The target was the ESX-1 secretion-associated protein EspC from Gordonia.

Target sequence: MGDAGMTVDTDEVARVVGFYHRAAEVVGAAADDIRRHDLGGWAVGEDYRELGDRYREMGRVIADRLTEQSRAAGRLSDTLGRGLSTLIAADHEAADDVGRAAGRRRAAGES

Starting binder, a 66-residue minibinder: DKKKDKKKSEKDLLKKFKKELKDILKRAIKRIKKLVKENQDSLGEDAQEALQELGEAFEELLKEFF

The predicted pose of the binder on its target:
């Protein structure tokens, strides 16, 4: 297919945007789950104090890393969504220029 | 005797807590891998790279702590 203007498949791009949004939700939910299991208030006795601190630290490190990844996935979703909107607007301007039949222009801000 | 019973109970609680964290991570990894499979034909290079990094981070957490 040599139609470069037809390479934009809004369903495909929307699916990728949705994928990143769902990835952010999955990862964020995992971080929330880990924080709900926080050992912060547990009294584990002196013999197990160091082990309890290690598990609590492990939980914090994991939750923080998951939160960072959730935010990264959300930023990718936002970036792709803005790119999709820009590409759609550019397609409408290109179609109007190529058309030339009516010379009409359709404003992108018509919402 | 009472001290030893309390010690064993606390140790068992900590092991259970660790297992629960491990299960949460494994579930998240599985769901992310499922999302990849469902969308891999539509994923761009940036999306695939981010997913690779995410999967590697999850696997590293599993190995580091479990």
């Amino acid at each position: 297919m040599g139609d470069a203007g037809m390479t934009v498949d809004t369903d495909e791009v929307a699916r990728v945007v949705g994928f990143y949004h769902r990835a952010a939700e999955v990862v964020g939910a995992a971080a929330d789950d880990i924080r709900r299991h926080d050992l912060g208030g547990w009294a584990v006795g002196e013999d197990y104090r160091e082990l309890g601190d290690r598990y609590r630290e492990m939980g914090r490190v994991i939750a923080d890393r998951l939160t960072e990844q959730s935010r990264a996935a959300g930023r990718l979703s936002d970036t792709l969504g803005r790119g999709l909107s820009t590409l759609i607007a550019a397609d409408h301007e290109a179609a109007d220029d190529v058309g030339r039949a009516a010379g009409r222009r359709r404003a992108a801000g018509e919402s | 005797d009472k001290k030893k019973d309390k010690k064993k109970s606390e140790k068992d609680l900590l092991k259970k807590f660790k297992k629960e964290l491990k299960d949460i991570l494994k579930r998240a990894i599985k769901r992310i891998k499922k999302l990849v499979k469902e969308n891999q034909d539509s994923l761009g290079e940036d999306a695939q790279e981010a997913l690779q990094e995410l999967g590697e981070a999850f696997e590293e957490l599993l190995k580091e702590f479990f």

All structures and binding outcomes described here were predicted by computation, and none was measured.

The first round made the mutation E20T in the binder's first helix, where the glutamate lay against the target's H37 and formed a hydrogen bond with it. The variant performed about as well as the starting design in silico and was not kept. Its placement on the target was too uncertain to show what the threonine touched.

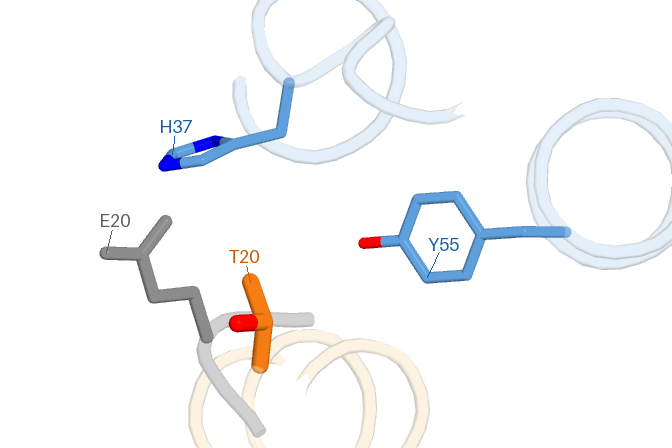
E20T near the target's H37 and Y55, with the old side chain in gray, the new one in orange and the target's residues in blue. Dashes in these pictures mark polar contacts in a single prediction; some don't hold up in repeat predictions, and the text doesn't count them.

The second round combined K15A and N39Y in the same helix. K15 had no lasting contact with the target, while N39 rested on the target's F19. Predicted binding was essentially unchanged, and both mutations were dropped. A15 stayed clear of the interface, whereas Y39 spread across the target's R15, G18, F19 and R22. Contacts shifted elsewhere, with the binder's L25 losing the target's I62 and L66, which may have offset any benefit from the broad ring.

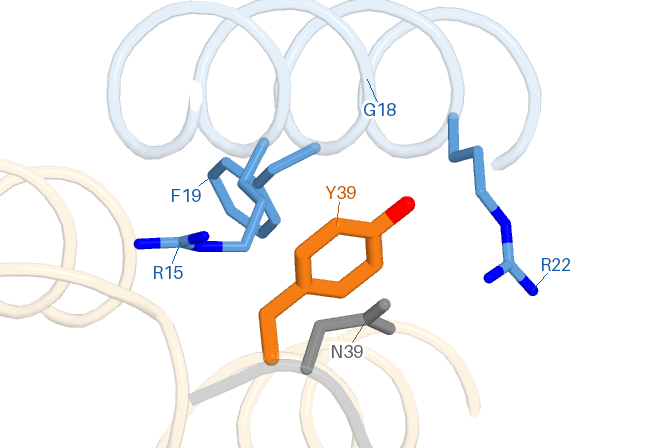
N39Y with the target's R15, G18, F19 and R22, the old binder laid onto the new pose.

Next, L21A shortened a leucine midway along the first helix that touched the target's I34. This gave a poorer predicted binder, and the leucine was retained. No reliable pose emerged, but alanine was probably too short to fill the hydrophobic space beside I34.

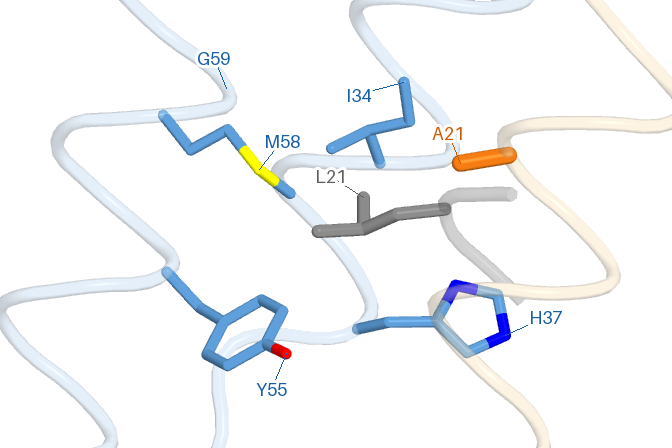
L21A among the target's I34, H37, Y55, M58 and G59.

The fourth round turned to the second helix with F58I, replacing a phenylalanine that lay against the target's V27 and L66. The variant outperformed the starting design in silico and became the best design so far. The isoleucine kept the L66 contact. Elsewhere, the binder's L35 reached the target's A23 and its E10 formed a hydrogen bond to the backbone of the target's G45, although its L51 left the target's F19. A smaller, still hydrophobic side chain may have let the helices settle more comfortably together.

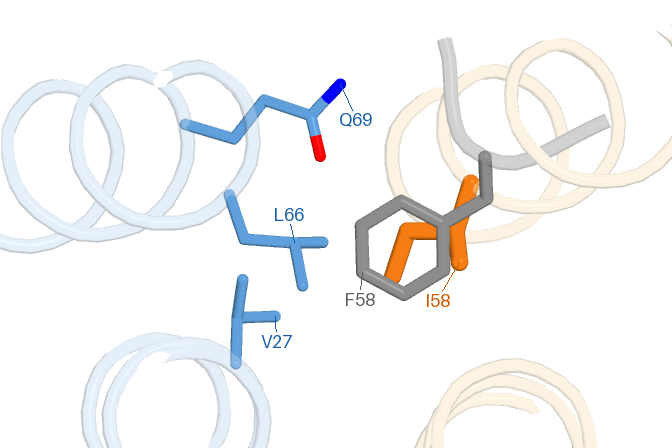
F58I beside the target's V27, L66 and Q69.

N39T and L61F were then introduced together. The binder's N39 touched the target's F19, and L61, in the second helix, leaned on the target's R65 and L66. The pair made a far poorer predicted binder and was discarded. The complex could not be modelled with confidence, and this round alone could not separate the effects of the two mutations.

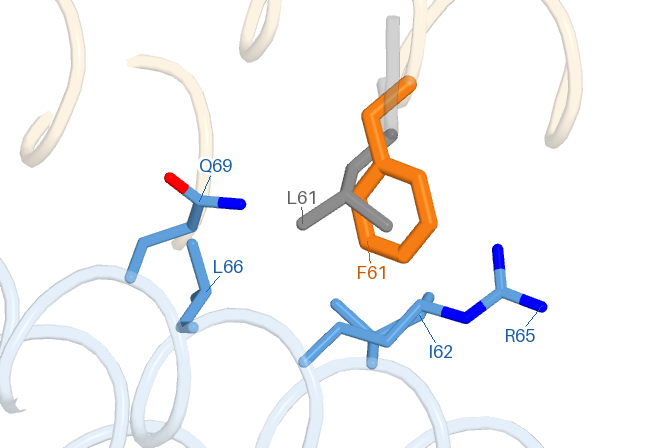
L61F with the target's I62, R65, L66 and Q69.

In the sixth round, I58K put a lysine in place of the isoleucine that touched the target's L66. It underperformed the best design so far in silico, so I58 remained. There was no dependable pose to inspect, but a charged amine would likely be costly to bury beside a leucine.

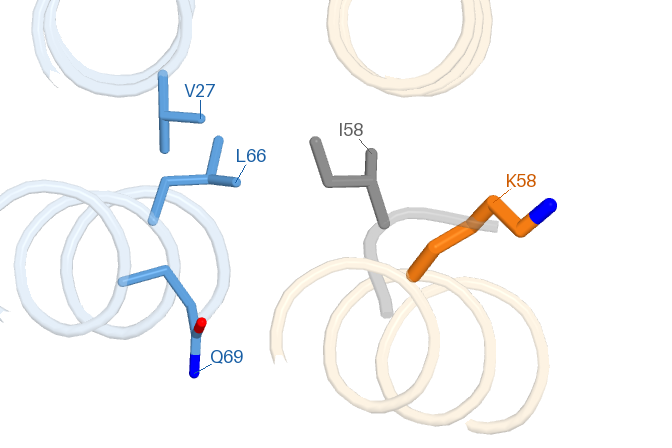
I58K near the target's V27, L66 and Q69.

The seventh round paired L25I with F65M. In the first helix, L25 met the target's I62 and L66, while F65, at the end of the second, covered the target's M58, V61 and I62. The result was a poorer predicted binder, and neither mutation was adopted. Its pose was uncertain. Both replacements were hydrophobic, which suggested that shape mattered on this patch, though either one could have caused the decline.

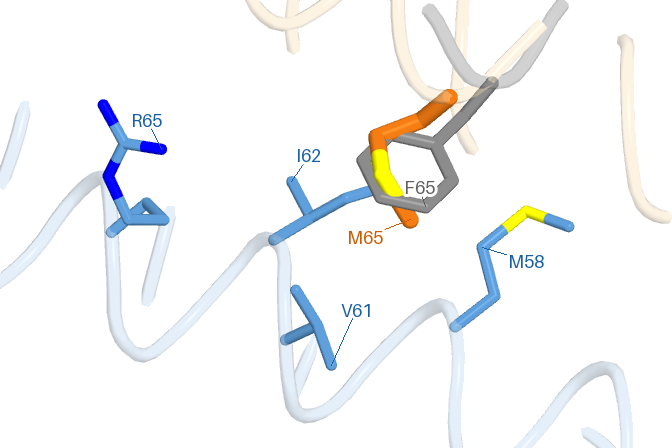
F65M beside the target's M58, V61, I62 and R65.

L61F was next made alone, replacing the leucine that lay along the target's R65 and L66. In silico it underperformed the best design so far by a wide margin and was rejected. Again no trustworthy pose was obtained. The mutation was thus sufficient to account for the large loss in the fifth round, perhaps because a rigid ring could not fit where leucine did. The effect of N39T remained unknown.

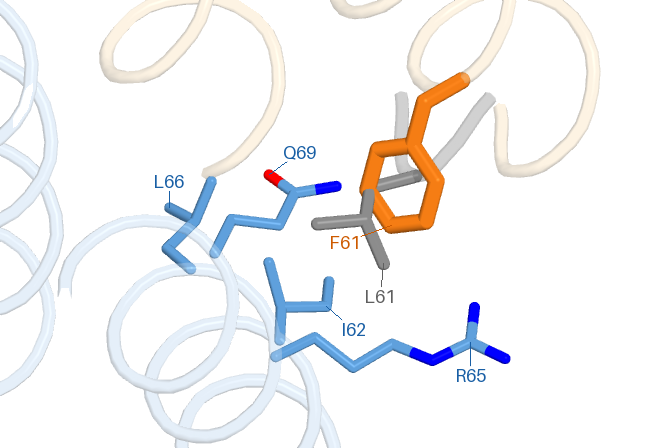
L61F on its own, with the target's I62, R65, L66 and Q69.

The ninth round made E10V, early in the first helix. The glutamate touched V44 and Y48 in a target loop and formed a hydrogen bond to the backbone of G45. The valine variant was a better predicted binder and was carried forward. It kept the V44 and Y48 contacts without the hydrogen bond. Nearby, the binder's K7 traded its salt bridge with the target's D47 for contact with Y48, and the binder's L13 moved from the target's W42 to L39 and A43. Nonpolar contact with this loop apparently counted for more than the lost polar interactions.

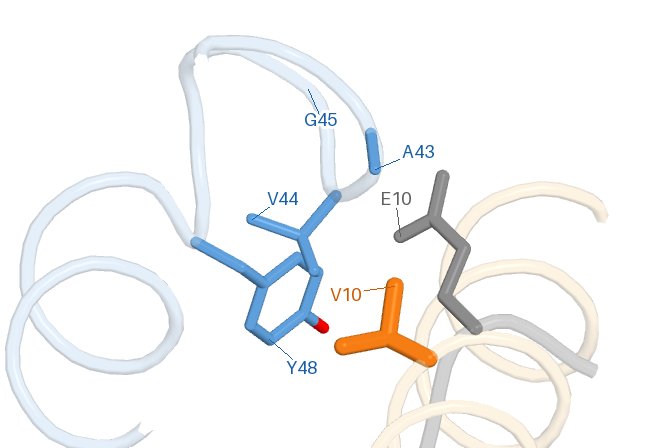
E10V with the target's A43, V44, G45 and Y48.

L35F followed, enlarging a first-helix leucine that sat against the target's F19, R22 and A23. It underperformed in silico and was set aside. The ring still touched F19 and R22 but met the target's V26 instead of A23, while the binder's I32 lost V26. The added bulk seemed to displace a neighbour rather than extend the interface.

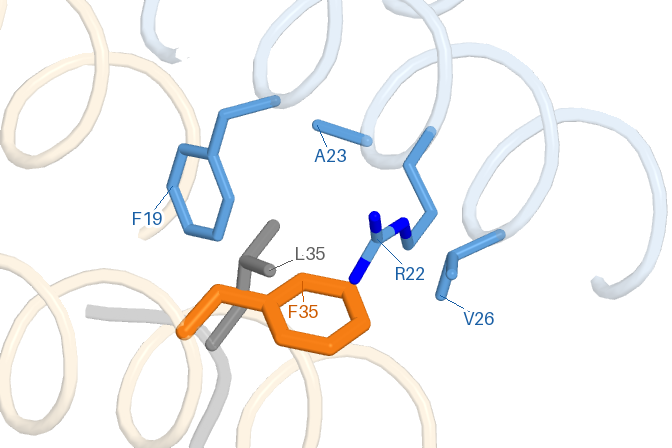
L35F among the target's F19, R22, A23 and V26.

The eleventh round changed two charged residues of the first helix with K7L and E20I. K7 rested on the target's Y48, and E20 retained its contact and hydrogen bond with the target's H37. The double mutant outperformed the best design so far in silico and took its place. L7 stayed on Y48 and I20 on H37, now without a hydrogen bond, while the binder's F17 and I24 lost touch with H37. Aliphatic side chains plausibly suited these aromatic rings, but the gain could not be assigned to either mutation.

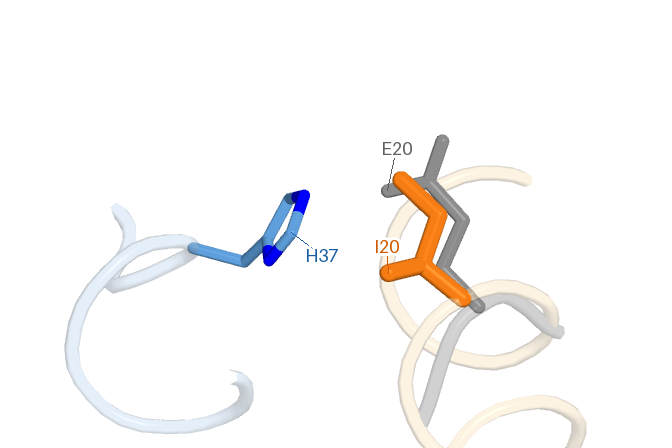
E20I beside the target's H37.

K18Y and I58T were then combined. K18, in the first helix, lay across the target's Y55 and M58, and the binder's I58 touched the target's L66. Together they yielded a poorer predicted binder, and both were abandoned. Y18 kept the lysine's partners, whereas T58 left L66 and formed a hydrogen bond with the target's Q69. The binder's I32 also lost the target's A23 and V26. A cost for polarity at position 58 would agree with I58K, although K18Y may have contributed.

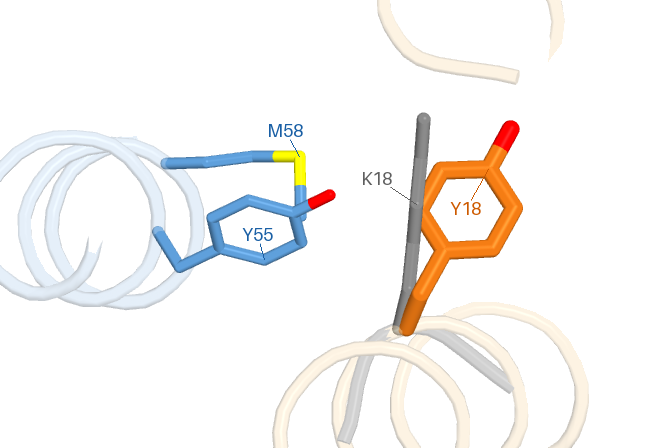
K18Y with the target's Y55 and M58.

The thirteenth round made I58F, returning the original residue to the position that touched the target's L66. This variant was a much poorer predicted binder, and isoleucine was kept. The ring contacted the target's V27, L66 and Q69, but the binder's L35, A47 and L54 lost the target's A23, V16 and V27, respectively. As the fourth round had suggested, bulk here probably disturbed the fit further along the helices.

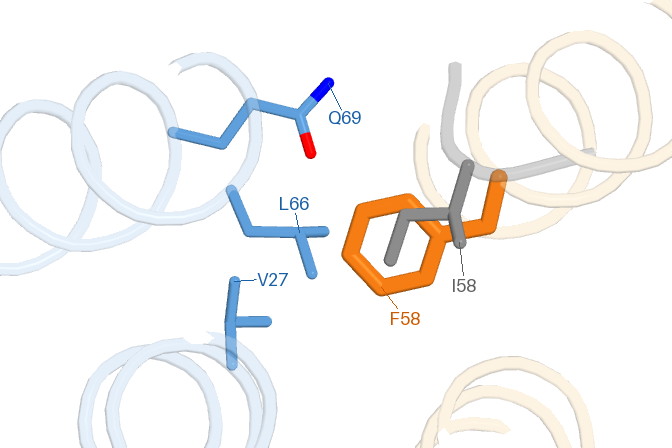
I58F against the target's V27, L66 and Q69.

R31K exchanged one basic residue for another in the first helix, where the arginine touched the target's V26. The variant neither outperformed nor underperformed the best design so far in silico, and R31 stayed. Lysine made the same contact, presumably because either side chain could lay its hydrocarbon stem against the valine.

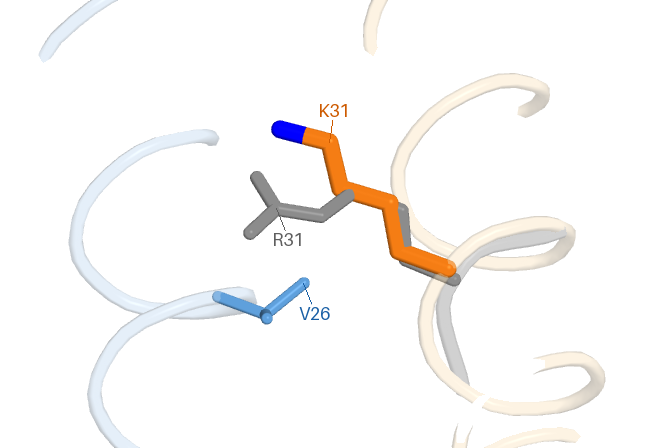
R31K next to the target's V26.

In the fifteenth round, A57M lengthened a second-helix residue that only grazed the target's Q69. It proved a comparable predicted binder and was not retained. Methionine made fuller contact with Q69, and other contacts appeared, including a hydrogen bond from the backbone of the binder's S42 to the target's R15. The contacts did not explain why no gain followed.

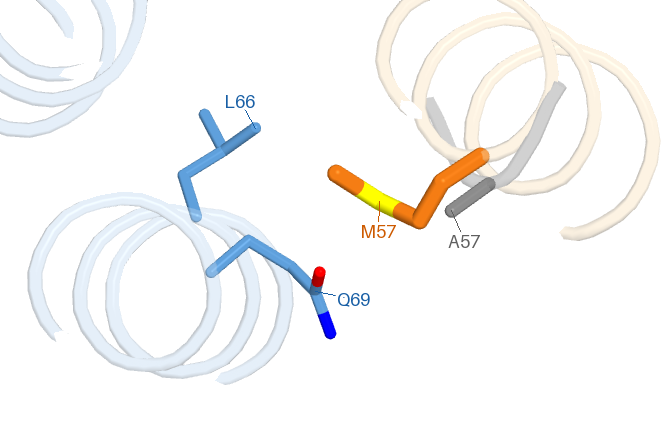
A57M near the target's L66 and Q69.

A50V added bulk to a second-helix alanine that faced the target's Y20. The variant outperformed the best design so far in silico and replaced it. Valine remained against Y20, which the binder's A47 now reached as well. The binder's L43 and L51 lost the target's V16 and F19, respectively, and its G44 lost a backbone hydrogen bond to the target's E12. Better coverage of the tyrosine ring may have outweighed these losses.

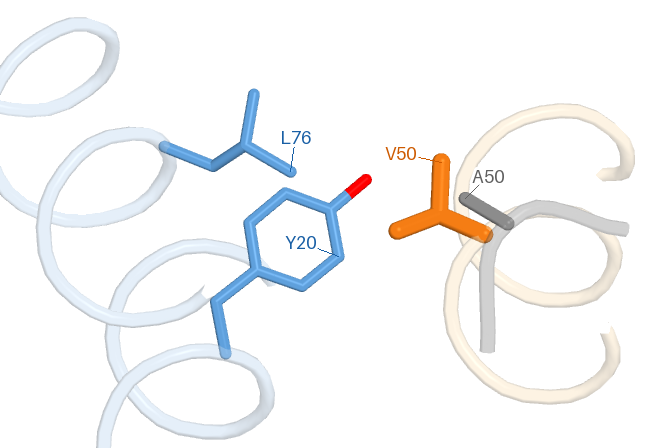
A50V with the target's Y20 and L76.

This variant was the best design overall, carrying K7L, E10V, E20I, A50V and F58I. It was a far better predicted binder than the starting design, and its interface was modelled with confidence.

Final binder sequence: DKKKDKLKSVKDLLKKFKKILKDILKRAIKRIKKLVKENQDSLGEDAQEVLQELGEAIEELLKEFF

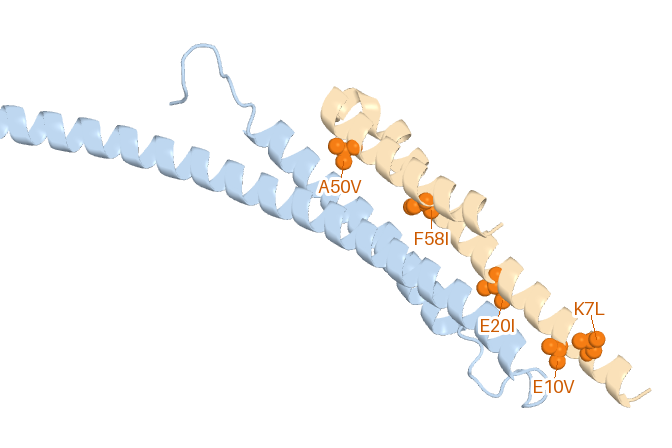
The whole final complex, with the target in pale blue, the binder in pale orange and the side chains that differ from the start as orange spheres.

Overall, the predictions favored a long hydrophobic face with closely fitted side chains. On the binder's first helix, they favored valine at position 10 against the target's V44 and Y48, leucine at 21 against I34, and leucine at 35 against F19, R22 and A23. Aliphatic residues at 7 and 20, facing the target's Y48 and H37, were favored as a pair. On the second helix, the preferred residues were valine at 50 against the target's Y20, isoleucine at 58 against V27 and L66, and leucine at 61 against R65 and L66. The binder's L25 and F65, around the target's I62, were best left unchanged, though they were only tested together. The binder's R27 and E64 supplied modelled salt bridges to the target's D33 and R65, but were never varied.

The predictions disfavored phenylalanine at binder positions 35, 58 and 61, alanine at 21, and charge or probably any polar group at 58. Lysine at 31 and methionine at 57 were tolerated without benefit. Extra contacts alone did not improve predicted binding, which responded best to medium-sized aliphatic side chains set against the target's nonpolar and aromatic surfaces.